Interviewer: The target is a ferredoxin from Nitrososphaerota: MGRKTKNVSPEPKKNHQNSQSKAFDHNLSVDVDESLCIGCCSCEIIAPKVFTIDKLKMINPKSHVHNQYGASYEKIMDAAETCPTKAIQVGERKSGKKIFPR

The starting nanobody, numbered sequentially, is: QVQLQESGGGLVQAGSSLRLACAATGSIGSILHMGWYRQAPGKQRGMVAIIASNGYTGYADSVKGRFTISRDNAKNTVYLQMNSLKPEDTATYYCHAAYRYDDYGDYYAVHYWGQGTQVTVSS

Structure prediction before any mutation:
Amino acid sequence: MGRKTKNVSPEPKKNHQNSQSKAFDHNLSVDVDESLCIGCCSCEIIAPKVFTIDKLKMINPKSHVHNQYGASYEKIMDAAETCPTKAIQVGERKSGKKIFPR
Amino acid sequence: QVQLQESGGGLVQAGSSLRLACAATGSIGSILHMGWYRQAPGKQRGMVAIIASNGYTGYADSVKGRFTISRDNAKNTVYLQMNSLKPEDTATYYCHAAYRYDDYGDYYAVHYWGQGTQVTVSS
């Protein structure tokens, strides 16, 4: 019952020198449901080249996607799964198939 | 690597208060957020309260105004103050934490759960 943390992270990334163009060549559509976002910054910390927090709001700043291609599939999913309110929505861009939340 | 230990649960009458605590020990990383979830028999586990590393909080609608989450960074401990308890708050309460891990400048999260503490609210 929640005994083992499931971060779907089998292990840390093992190839930081992996080609960035290949790692970012995915068919994902990423969006943030601002009504669920509490401004916790976890997504910006995990995937800063995809998500940014709107610093102009002094109360309840919100995350938004500034670059759909800013991180690998694995990194985007890590951010989405770590979001405590499940505000990050991930789907397949071409088909519209929902990937996360499940 | 990290262990979360909940405490403070118990049996109380409706209208009472309880304070839950969750202490993190072990190879504690850089905190992303900690929080409380609960599960009643026959129900899915649901979020109750979250506190992020930047201090922002979120609450389930059913507990807003009655429950307050807080954190003591020096003790790696998160608290849930539960006021005006109702029978519908009866559940097993689970502590959760997400920590940032750094692998050669590549950040990712690791999640941990406590074993749960029972809160029972009688009418």

Designer: All structures and binding effects here are computed rather than measured, and could be mistaken.

Interviewer: Is the mutant with N54H, T57K and D106R affinity-enhancing, affinity-reducing or neutral?

Designer: Strongly affinity-reducing, by prediction. In CDR2, Asn54 hydrogen-bonds to the target's Gly39 backbone and rests on its Cys40, while Thr57 only grazes its Ile38. Asp106 in CDR3 forms a salt bridge with the target's Lys75, which arginine would plausibly repel. The mutant has no reliable pose, though, and no single mutation can be blamed.

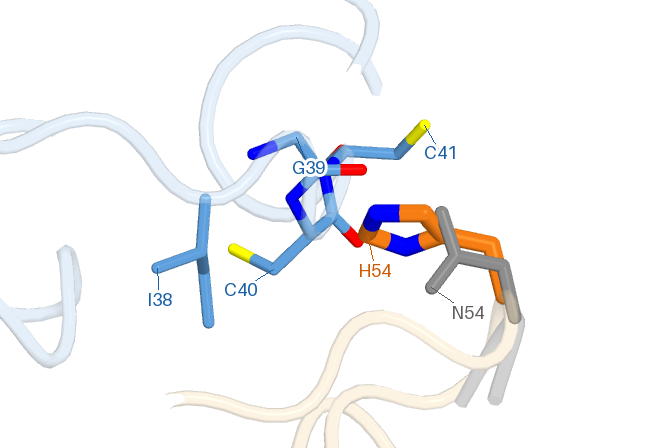
N54H on the earlier pose near target Gly39 and Cys40, with the old side chain gray, the new one orange and target residues blue. Throughout, dashed lines are the polar contacts of just the one model drawn; the text counts only contacts that most of the models share.

Interviewer: Does L32M raise, lower or preserve binding?

Designer: It lowers predicted binding sharply. Leu32 in CDR1 nestles against Ser42, Ile45 and Ile46 on a target helix, and with methionine no convincing pose emerges. Both are hydrophobic, so I infer that this patch prefers leucine's compact, branched shape to a longer, more flexible chain.

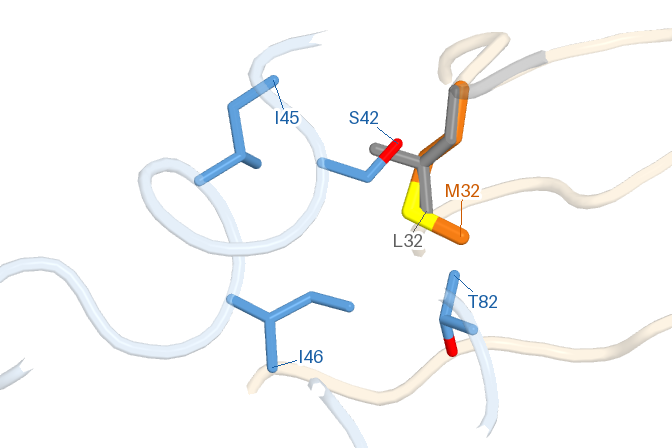
L32M on the earlier pose, beside target Ser42, Ile45 and Ile46.

Interviewer: How does H111G alter the interaction?

Designer: The modelled interaction is diminished. His111 in CDR3 hydrogen-bonds to the target's Thr82 and, through its backbone, to Thr5, and lies against Thr82 and Asn7. The mutant docks differently, with Gly111 making a backbone hydrogen bond to the target's Met58 instead. Losing the side chain probably removes an anchor at Thr82.

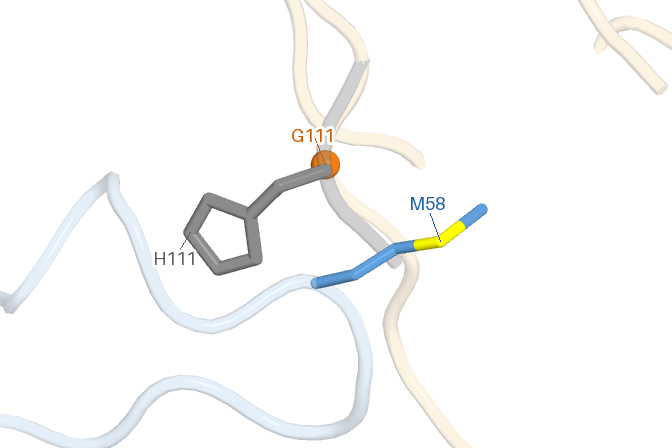
H111G near target Met58, with the old binder laid onto the new pose.

Interviewer: With N54R, Y104L and H111K, would the binder hold on more firmly?

Designer: No, it is expected to hold about as firmly as before. In a shifted pose, Arg54 trades the Gly39 bond for packing on the target's Cys41 and a salt bridge with its Glu44, but sits near its like-charged Lys55. CDR3 position 104 loses a faint touch on the target's His16. Lys111 keeps a hydrogen bond to Thr82 and pairs with the target's Asp78. Gains and losses may cancel, and the starting design remains the running best.

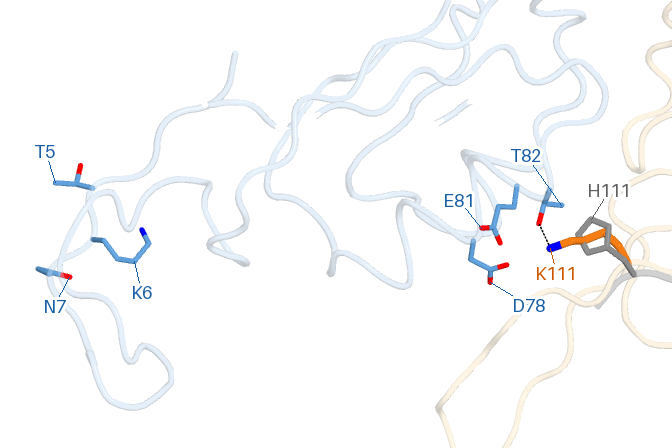
H111K with target Asp78, Glu81 and Thr82.

Interviewer: How would you classify Y108S?

Designer: As heavily affinity-reducing in the prediction. Tyr108 in CDR3 only brushes the target's Ser9, Lys75 and Asp78, yet serine leaves no dependable pose. Such light contacts don't explain the loss; perhaps the ring supports the loop's shape.

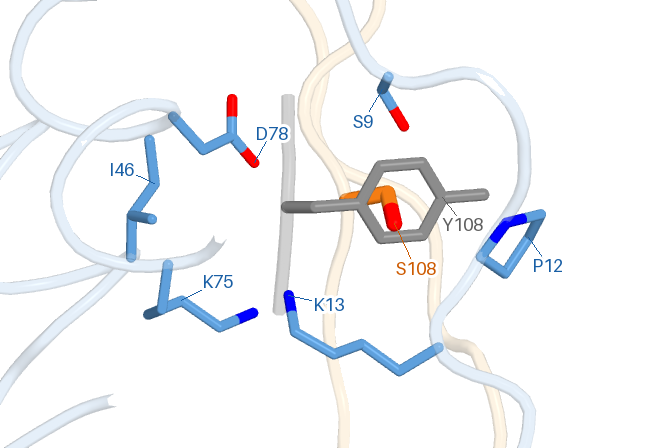
Y108S on the earlier pose, near target Ser9, Lys75 and Asp78.

Interviewer: Do A52L, S53D and Y104T together raise, lower or preserve binding?

Designer: They lower computed binding greatly. In CDR2, Ala52 sits against the target's Cys40, and Ser53 skims Cys40 and Ile45; Tyr104 hardly reaches the target. The mutant finds no trustworthy pose. Leucine may crowd Cys40, or aspartate may bring charge too near a hydrophobic surface, but the effects can't be separated.

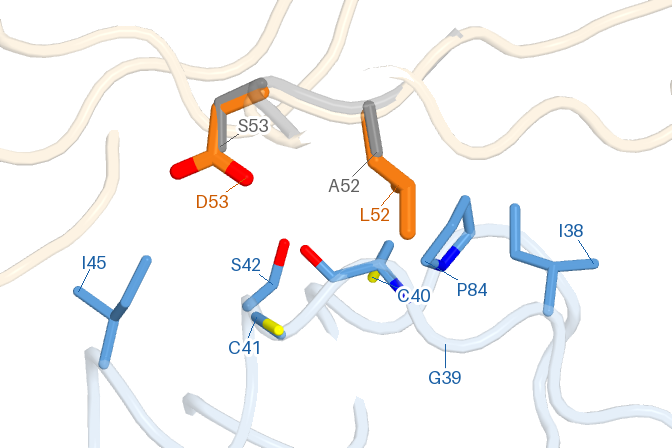
A52L and S53D on the earlier pose, near target Cys40 and Ile45.

Interviewer: What does D103A do to the interaction?

Designer: It leaves the predicted strength essentially unaltered. Asp103 in CDR3 has only a marginal contact with the target's Lys13, and alanine has no lasting one. The pose shifts, but this charge seems to contribute little. The mutation isn't kept.

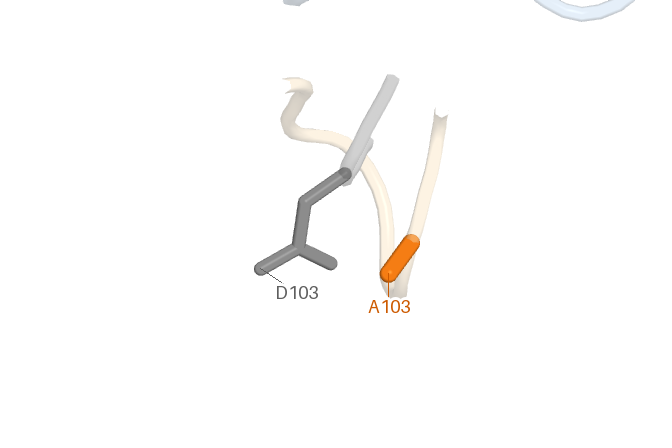
D103A with the old binder laid onto the new pose and no target residue close enough to draw.

Interviewer: Would Y56S, T57L and Y108H give a firmer hold?

Designer: Yes, a firmer one is predicted. Tyr56 in CDR2 lies on the target's Gly39 and Pro61. In a shifted pose, Ser56 hydrogen-bonds to the backbone of Ile38 and Gly39 and packs against Ile38, while Leu57 and His108 make only glancing contacts, like their predecessors. Exposed loop backbone offers good partners for a hydroxyl, so the new bonds may help, though nothing isolates them. All three mutations enter the running best.

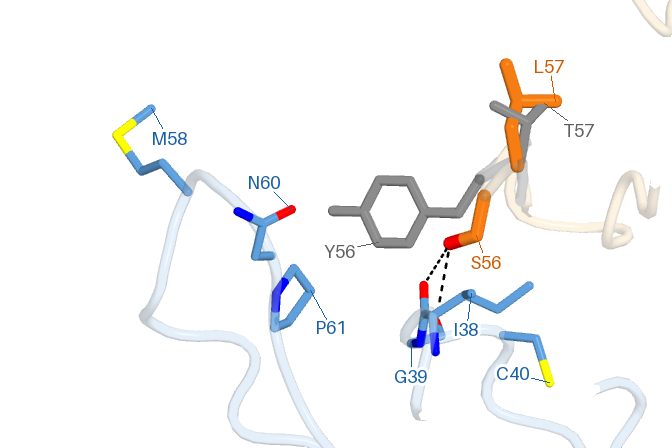
Y56S and T57L beside target Ile38, Gly39 and Pro61.

Interviewer: Is L32M with H33F enhancing, reducing or neutral?

Designer: Severely affinity-reducing, as modelled, with no credible pose. Leu32 now packs on the target's Ser42 and Ile45. His33, also in CDR1, hydrogen-bonds to the target's Thr82 backbone and leans on its Pro84, and phenylalanine's ring can't make that bond. But L32M alone was already very damaging, so H33F's share is unclear.

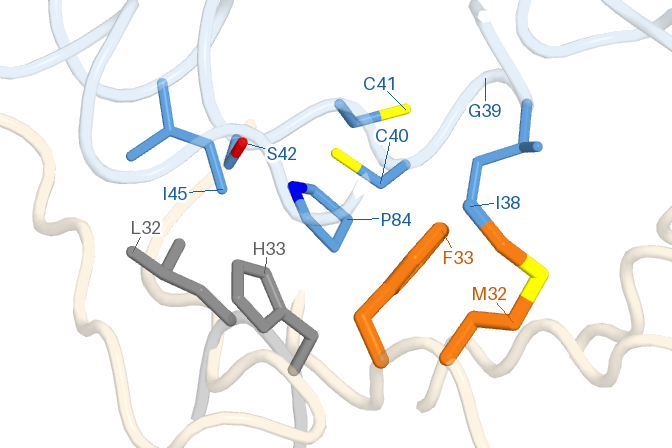
H33F and L32M near target Ser42, Ile45 and Pro84.

Interviewer: Do H33F, L57T and Y107S raise, lower or preserve binding?

Designer: They lower expected binding steeply, and the pose is uncertain. Position 33 again loses its polar ring, and position 57 reverts to threonine at the edge of the interface. Tyr107 in CDR3 bonds to the target's Lys75 through its backbone, which serine could also do, though it might hold the loop differently. His33 is a suspect, but an unconfirmed one.

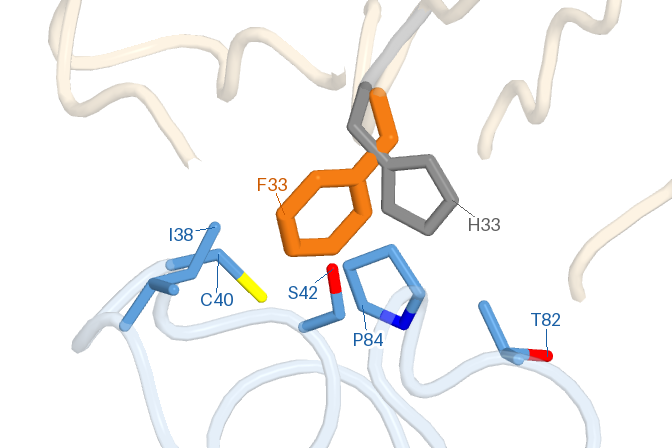
H33F on the earlier pose, near target Thr82 and Pro84.

Interviewer: How do H33L and S56Y change the interaction?

Designer: The computed interaction is greatly diminished, and the binder docks another way. Leu33 meets the target's Ser42 instead of Thr82 and Pro84. Tyr56 leaves the target's Ile38 loop to lie on its Ile46 and Asp78 and hydrogen-bond to its Lys75. The starting design holds the original site with Tyr56, so I suspect the loss of His33 drives the move.

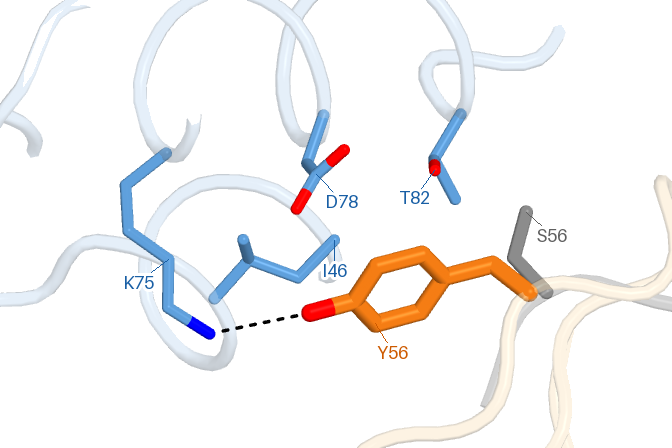
S56Y near target Ile46, Lys75 and Asp78, with the old binder laid onto the new pose.

Interviewer: With S56R and G58W, would the grip be firmer?

Designer: Yes, firmer in the prediction. Arg56 keeps a hydrogen bond to the target's Ile38 backbone and swaps the Gly39 bond for one to its Asn60. Gly58 in CDR2 scarcely reaches Ile38, whereas tryptophan covers both Ile38 and the target's Thr85, plausibly burying more nonpolar surface. The binder's Leu32 regains Ile46, while its Ile50 loses Ile38. The pair shares the credit and joins the running best.

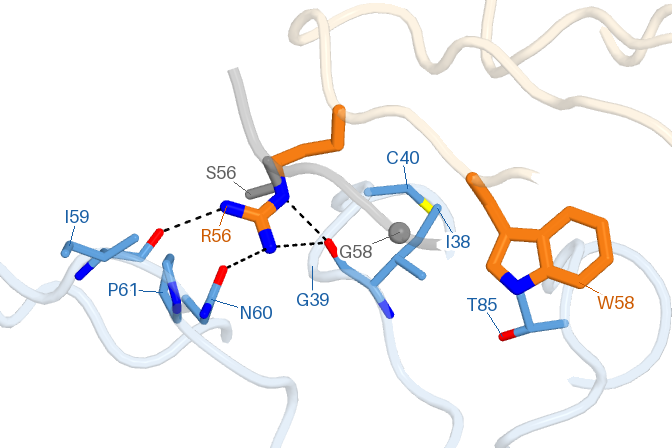
S56R and G58W with target Ile38, Asn60 and Thr85.

Interviewer: How would you classify R56Y, R100K and H111L?

Designer: Together they are predicted to be strongly affinity-reducing. Tyr56 touches the target's Ile38 but makes neither of arginine's hydrogen bonds. Leu111 still contacts Thr82 but can't bond to it through its side chain. Lys100 in CDR3 rests on the target's Ile45, as arginine does, and the binder's Trp58 loses Thr85. Packing seems a poor replacement for the missing hydrogen bonds.

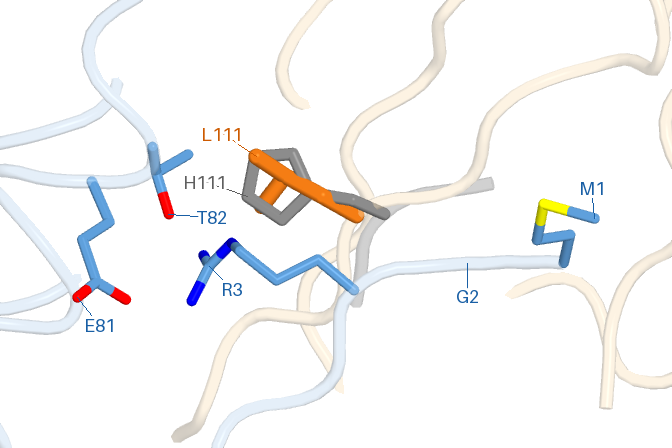
H111L near target Glu81 and Thr82.

Interviewer: Do I50M, A98N and H111Q raise, lower or preserve binding?

Designer: They lower modelled binding drastically, leaving no reliable pose. Ile50 in CDR2 packs against the target's Pro84, Ala98 in CDR3 just reaches its Thr82, and His111 bonds to that threonine. Glutamine can hydrogen-bond too, so polarity at 111 doesn't guarantee a fit. Asparagine may crowd this spot or methionine may suit Pro84 less, but the cause is unresolved.

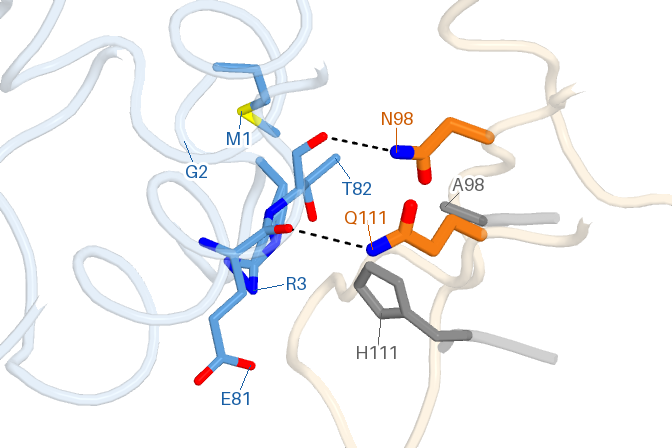
H111Q and A98N near target Glu81 and Thr82.

Interviewer: How does R100A alter the interaction?

Designer: The predicted interaction is enhanced. Arg100 lies on the target's Ile45, which alanine only grazes. The pose shifts, and the binder's Tyr107 now packs on Ile45 and its Ala109 on Ile46. Removing a long, charged side chain probably lets CDR3 settle onto this hydrophobic patch. This mutant becomes the running best.

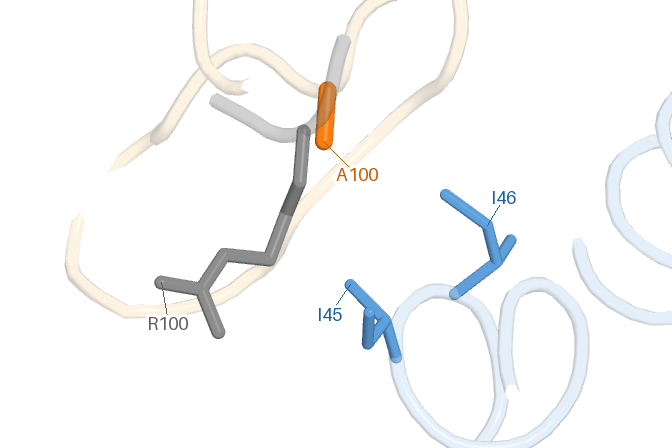
R100A beside target Ile45 and Ile46.

Interviewer: Would the binder hold more firmly with A52L and A109V?

Designer: No, far less firmly by prediction. Ala52 abuts the target's Cys40, while Ala109 in CDR3 fits against its Ile46 and Thr82 and makes a backbone hydrogen bond to its Asp78. With both enlarged, no convincing pose appears. Crowding is a likely reason, though neither mutation appears alone.

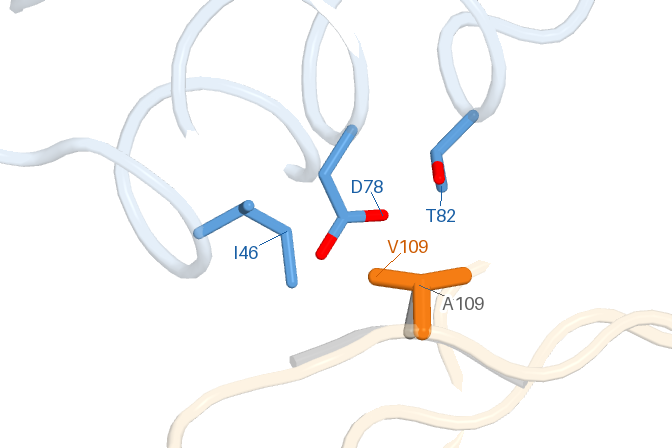
A109V on the earlier pose, near target Ile46, Asp78 and Thr82.

Interviewer: Which design comes out best overall?

Designer: The one carrying Y56R, T57L, G58W, R100A and Y108H. It has a confidently modelled interface and is predicted to bind far better than the start: QVQLQESGGGLVQAGSSLRLACAATGSIGSILHMGWYRQAPGKQRGMVAIIASNGRLWYADSVKGRFTISRDNAKNTVYLQMNSLKPEDTATYYCHAAYAYDDYGDYHAVHYWGQGTQVTVSS

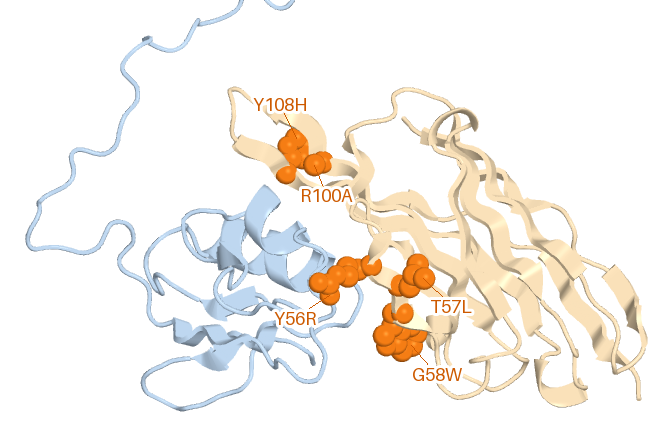
The final complex, with the target pale blue, the binder pale orange and side chains differing from the start as orange spheres.

Interviewer: What does this target want from a binder?

Designer: The predictions favor covering the target's Ile45 and Ile46 with the binder's Leu32, Tyr107 and Ala109, with a small residue at 100. Along the target's Ile38 loop, they favor hydrogen-bond donors at 54 and 56 and a broad aromatic at 58. The target's Thr82 appears to want polar partners, supplied by His33 and His111, while Ile50 packs on its Pro84 and Asp106 pairs with its Lys75.

They argue against methionine at 32, serine at 108 and glycine at 111. Less certainly, since those mutations come in combinations, they also disfavor nonpolar replacements for either histidine, extra bulk at 52 or 109, and a positive charge at 106.